Biochemist: What is the target, and where does the binder sit?

Structural biologist: It is a cytosine-specific methyltransferase. The binder, a helical miniprotein of 66 residues, sits against a surface made mostly of strands and loops. All structures and binding effects here are computed estimates that only experiments could confirm.

Biochemist: The target sequence is: MPNLFWRMLAKLLARPAIAAWLITRAKRTPYLHIRSADGQEVYMGRWWLFNAYDRETHLGRIRWCPWSIRVHHIMRPDADRDLHDHPWDARTVILRGWYTEQRLLGHDDPVLSGLDVPSAAQATEYIKRRPGSTAQLNHGEYHRIDEVSPGGVYTLFITSRWKGDWGFLVNGVKVAWREYTGEKS

The starting binder is: MSYYEEQLQRFRDRGKTAEDYFRAAMQGYLPDNPGDPEAQRRYDALKEAAATDPDEMVRLLNEYFN

The binder's Phe65, in helix 4, rests against the target's Pro150 and Gly151. Would F65M help or hurt?

Structural biologist: It is predicted to hurt badly. The binder can no longer be placed reliably, perhaps because flexible methionine covers that loop less well than a flat ring.

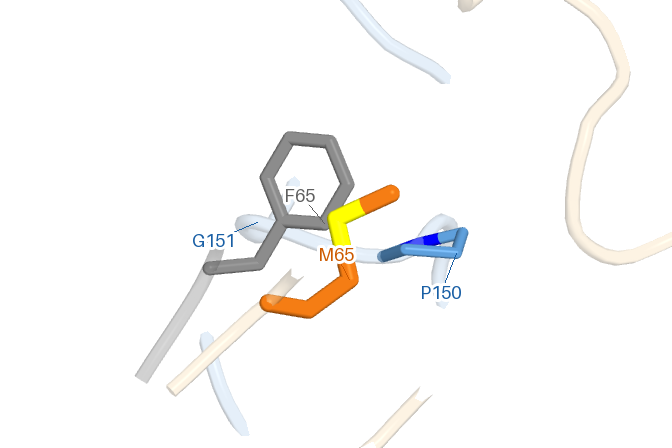
F65M beside target Pro150 and Gly151, with the old side chain gray, the new one orange and target residues blue. These views use one predicted model apiece and draw its polar contacts as dashes; the text goes by what most predictions agree on, which may be fewer bonds.

Biochemist: Gln27, in a binder loop, hydrogen-bonds to the target's Lys128 and Arg130. Does Q27E undermine that?

Structural biologist: No, it builds on it, with far better predicted binding. Glutamate forms salt bridges with both, probably gaining by adding a complementary charge at the same reach. This design becomes the parent for what follows.

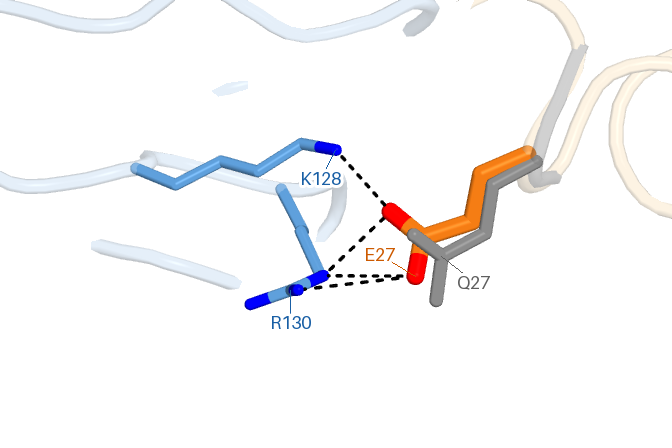
Q27E beside target Lys128 and Arg130.

Biochemist: The binder's loop residue Asn33 hydrogen-bonds to target Arg96. Does N33Y help or hurt?

Structural biologist: It hurts predicted binding severely. Tyrosine finds no stable partner, and the binder's Asp32 loses hold of target Arg96 and Gly97, suggesting that the bulky ring unsettles the loop.

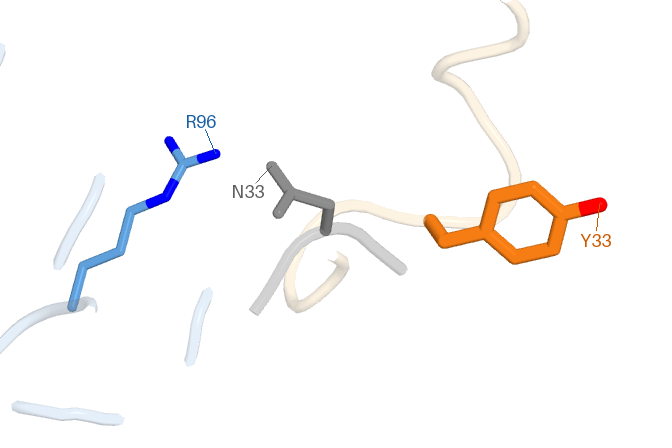
N33Y near target Arg96.

Biochemist: Tyr3, in binder helix 1, touches target Pro77 and Val148 and hydrogen-bonds to the latter's backbone. What is expected of Y3W?

Structural biologist: Probably much diminished binding. Tryptophan lies against target Arg76 and Pro77 but gives up Val148. The tyrosine hydroxyl's bond may be worth more than a new salt bridge between binder Arg14 and target Glu147.

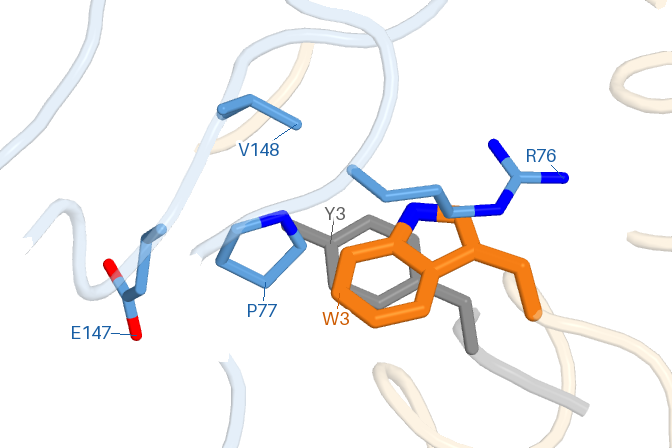
Y3W with target Arg76, Pro77, Glu147 and Val148.

Biochemist: The binder's Asp32 touches target Arg96 and hydrogen-bonds to the Gly97 backbone, while its terminal Asn66 bonds to target Arg76. Should D32F with N66S bind worse than the parent?

Structural biologist: Yes, it is predicted to bind worse. Phenylalanine meets target Arg96 and Pro131, and binder Ala24 gains a backbone bond to target Trp98. But both original hydrogen bonds disappear, and binder Pro34 leaves target Pro16. Either mutation could be responsible.

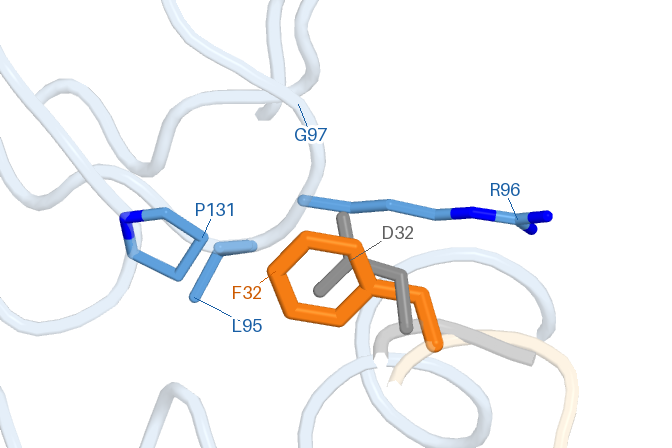
D32F with target Arg96, Gly97 and Pro131.

Biochemist: In the binder loop, Pro31 only grazes target Pro16, and Asn33 still bonds to target Arg96. Would P31A together with N33Y help or hurt?

Structural biologist: The pair helps predicted binding, and both enter the parent. Tyr33 now leans against Arg96, while Ala31 hardly reaches Pro16. Since N33Y alone fares so poorly, removing the rigid proline may let the loop accommodate the ring, though the contacts don't show how.

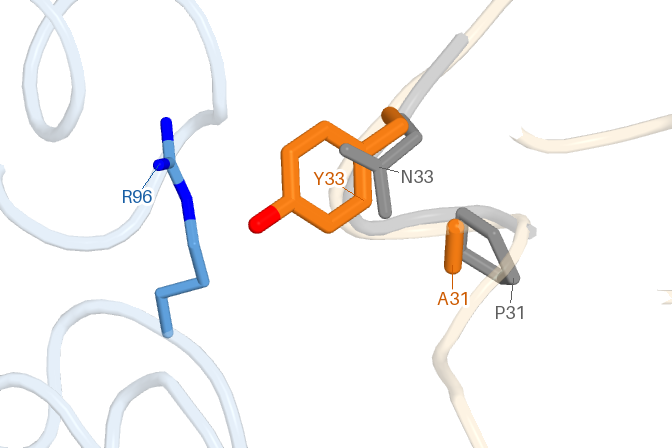
P31A and N33Y with target Arg96.

Biochemist: The binder's Gln7, in helix 1, brushes target Glu147. Its Ala25, in helix 2, touches target Pro150 and makes a backbone hydrogen bond to Trp98. Does Q7L with A25W undermine the parent?

Structural biologist: Yes, predicted binding falls sharply, with no dependable binding geometry. Tryptophan is probably too large for alanine's space, although Q7L could contribute.

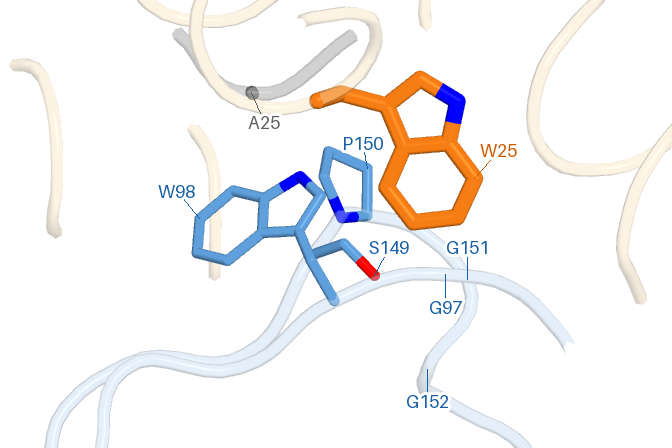
A25W with target Trp98, Pro150 and their neighbours.

Biochemist: Tyr4, in binder helix 1, lies against target Pro150 and hydrogen-bonds to the Gly151 backbone. Does Y4M help or hurt?

Structural biologist: It hurts modelled binding greatly and leaves the binder's position uncertain. Methionine has neither the ring nor the hydroxyl, which likely explains the loss.

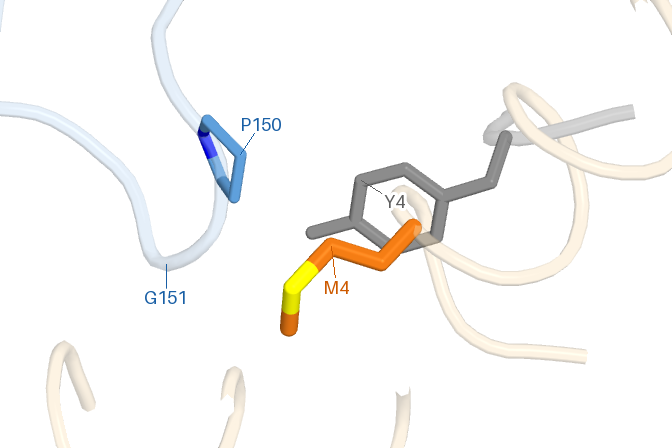
Y4M beside target Pro150 and Gly151.

Biochemist: What is expected of Q7E with F65L, given binder Gln7's faint contact with target Glu147 and Phe65's place against target Pro150 and Gly151?

Structural biologist: Probably much weaker binding. No convincing complex emerges. Losing the aromatic ring would fit the F65M result, but glutamate might also repel Glu147.

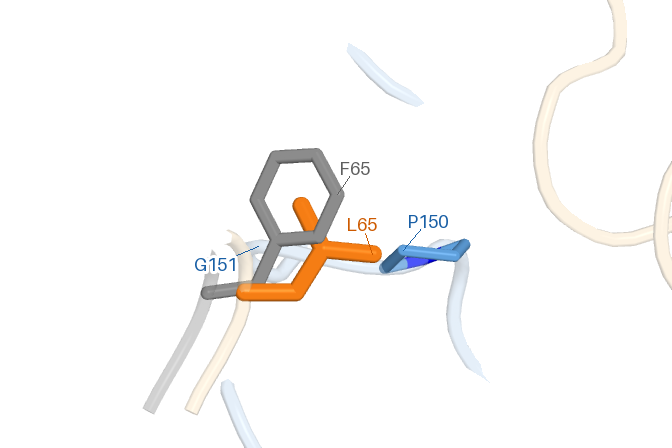
F65L, overlaid on the parent's pose, with target Pro150 and Gly151.

Biochemist: Binder Asp32 still contacts target Arg96 and Gly97. Should D32P bind worse than the parent?

Structural biologist: Yes, far worse in the prediction, with no trustworthy placement. Proline's side chain cannot hydrogen-bond to Gly97, and its ring may distort the loop.

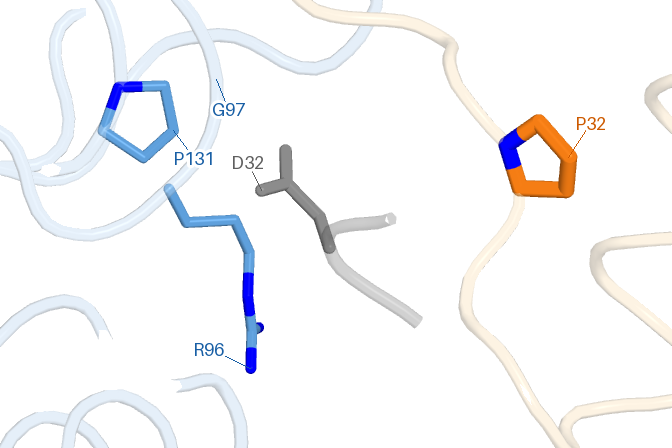
D32P, overlaid on the parent's pose, with target Arg96, Gly97 and Pro131.

Biochemist: Binder Ala25 meets target Trp98 and Pro150, and binder Tyr33 meets target Arg96. Would A25W with Y33N help or hurt?

Structural biologist: They are predicted to hurt greatly, leaving the arrangement unresolved. A25W is again the likely culprit, though neither design containing it isolates it.

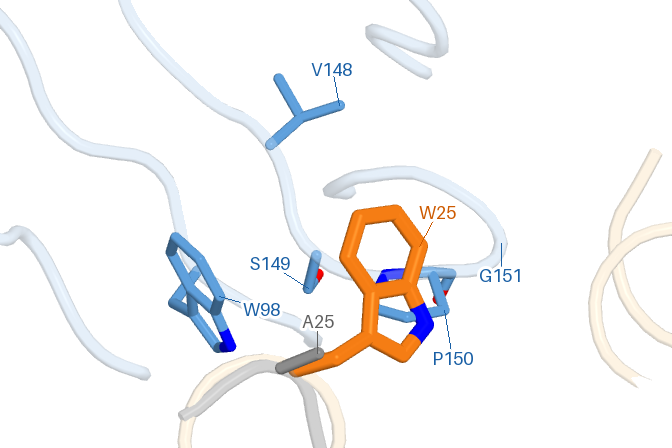
A25W, overlaid on the parent's pose, with target Trp98 and Val148 through Gly151.

Biochemist: Does Y4V undermine what binder Tyr4 does at target Pro150 and Gly151?

Structural biologist: Yes, computed binding is far poorer, and no clear fit appears. Valine is presumably too short to cover Pro150 and, like methionine, cannot replace the hydroxyl.

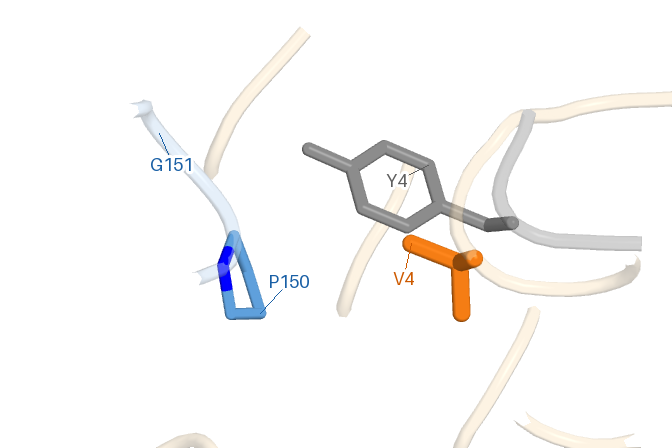
Y4V beside target Pro150 and Gly151.

Biochemist: D32L with F65S alters the binder's contacts at target Arg96 and Gly97, and at Pro150 and Gly151. Does that help or hurt?

Structural biologist: It hurts predicted binding severely, and the binder has no reliable position. Leucine lacks aspartate's hydrogen-bonding group and serine lacks phenylalanine's broad surface, so both may contribute.

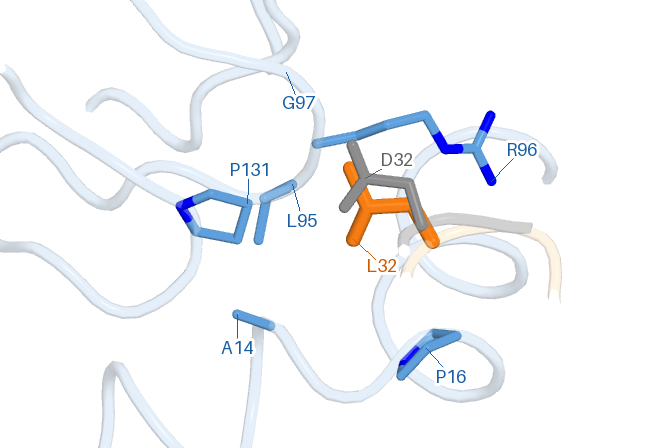
D32L, overlaid on the parent's pose, with target Pro16, Arg96, Gly97 and Pro131.

Biochemist: Binder Glu27 pairs with target Lys128 and Arg130. What is the expected outcome of E27Y?

Structural biologist: Probably greatly diminished binding. Tyrosine rests on Arg130, but that apparently cannot make up for the lost salt bridges.

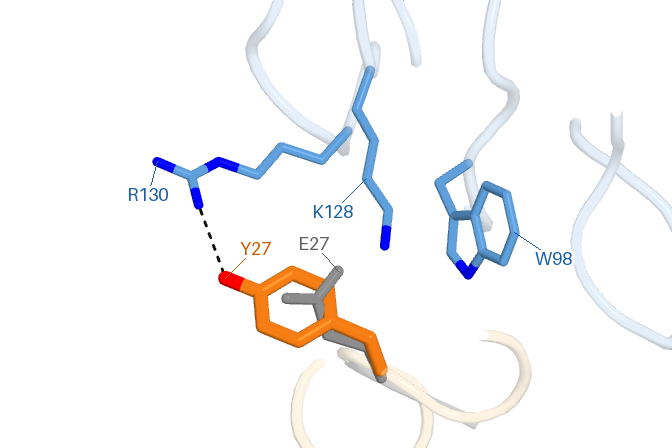
E27Y with target Trp98, Lys128 and Arg130.

Biochemist: Ala24, in binder helix 2, scarcely reaches target Trp98 and Lys128. Should A24H bind worse than the parent?

Structural biologist: No, it is predicted to bind better, and it becomes the parent. Histidine contacts target Trp98 and Glu147 and hydrogen-bonds to the glutamate. Its polar ring seems suited to a gap between aromatic and acidic neighbours.

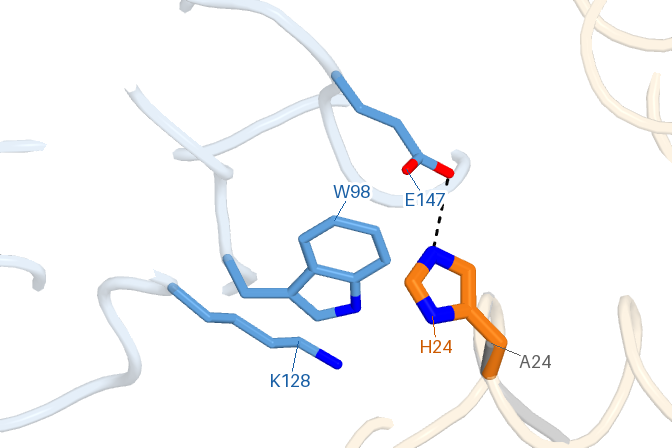
A24H with target Trp98, Lys128 and Glu147.

Biochemist: Binder Ala31 just skims target Pro16. Would A31G help or hurt?

Structural biologist: Neither, really. Predicted binding is about the same, so the parent keeps alanine. Glycine is equally peripheral, suggesting that the methyl group adds little.

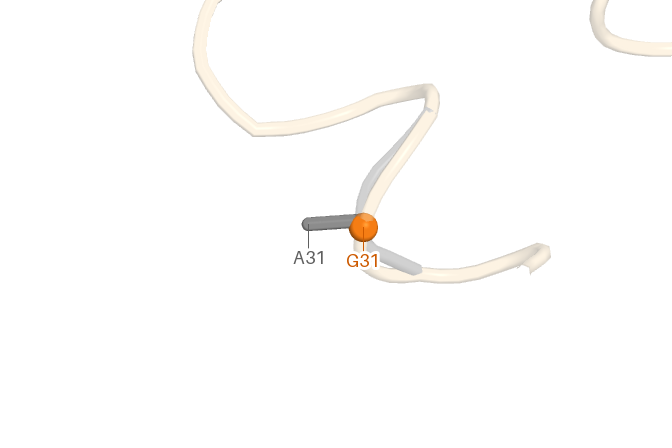
A31G, with no target residue close enough to draw.

Biochemist: Does A25V with E27R undermine binder Ala25's fit against target Trp98 and Pro150, or Glu27's pairing with target Lys128 and Arg130?

Structural biologist: Yes, modelled binding drops steeply. Arginine brings a positive charge close to Lys128, probably replacing attraction with repulsion. Valine keeps alanine's contacts and presses against Trp98, but binder Tyr3 loses some packing and Tyr4 its hydrogen bond, so the added bulk may matter too.

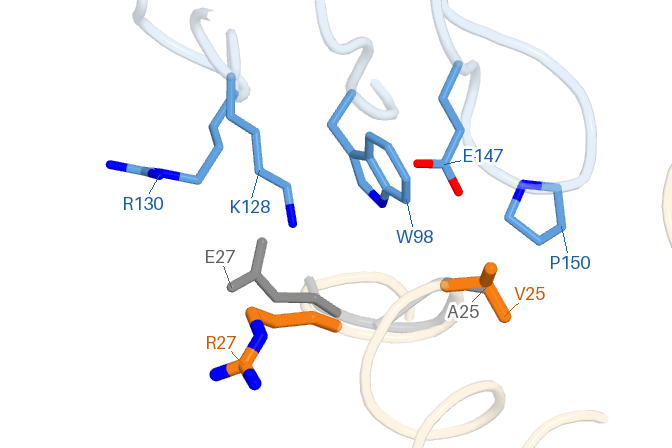
A25V and E27R with target Trp98, Lys128, Arg130, Glu147 and Pro150.

Biochemist: Binder Tyr4 and Asp32 hydrogen-bond to the target backbone at Gly151 and Gly97, respectively. Does Y4Q with D32I help or hurt?

Structural biologist: It is predicted to hurt badly. Glutamine hardly reaches target Pro150, isoleucine keeps only the Arg96 contact, and both bonds vanish. Binder Met26 and Asn66 also let go of target Pro150 and Arg76, respectively. Either mutation could drive this loosening.

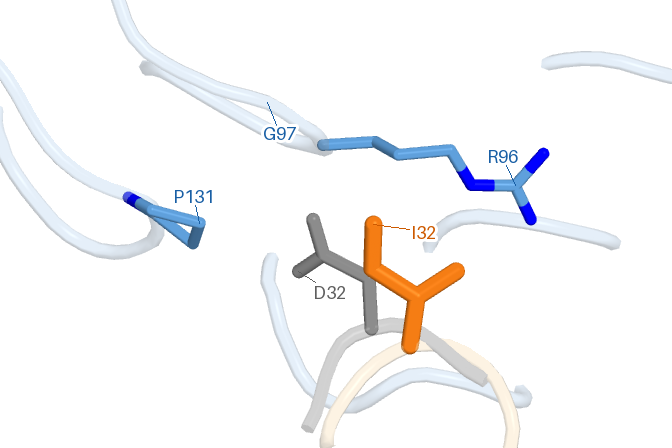
D32I with target Arg96, Gly97 and Pro131.

Biochemist: Which design comes out best overall?

Structural biologist: The one carrying A24H, Q27E, P31A and N33Y. It has a confidently modelled interface and is predicted to bind far better than the start.

Its sequence is: MSYYEEQLQRFRDRGKTAEDYFRHAMEGYLADYPGDPEAQRRYDALKEAAATDPDEMVRLLNEYFN

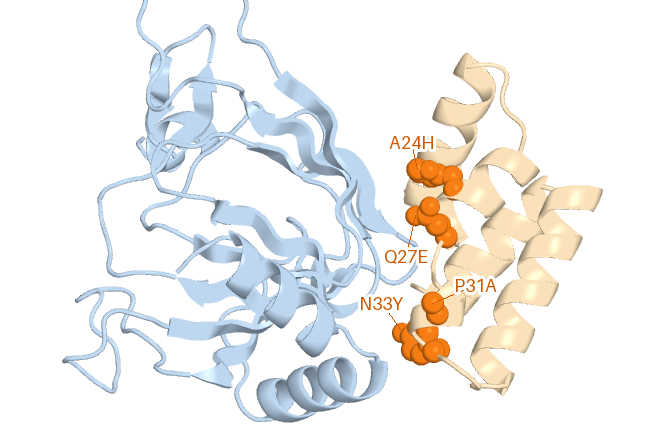
The whole final complex, with the target pale blue, the binder pale orange and side chains that differ from the start as orange spheres.

Biochemist: So what does this target want from a binder?

Structural biologist: The predictions favor surrounding the target's Pro150 with the binder's Tyr4, Ala25, Met26, Leu61 and Phe65, keeping an aromatic ring at 65 and probably a small residue at 25. Tyrosines at binder positions 3 and 4 combine packing with hydrogen bonds to the target backbone.

Around that patch, they favor glutamate at 27 for the target's Lys128 and Arg130, histidine at 24 for its Trp98 and Glu147, and aspartate at 32 for its Gly97. Tyrosine at 33 suits the target's Arg96 when binder position 31 is alanine or glycine.

They argue against replacing the rings at 3, 4 or 65, putting a neutral or positive residue at 27, and pairing Tyr33 with Pro31. Proline at 32 is also disfavored, as are hydrophobic residues there and bulk at 25, though those last two warnings rest on combined mutations.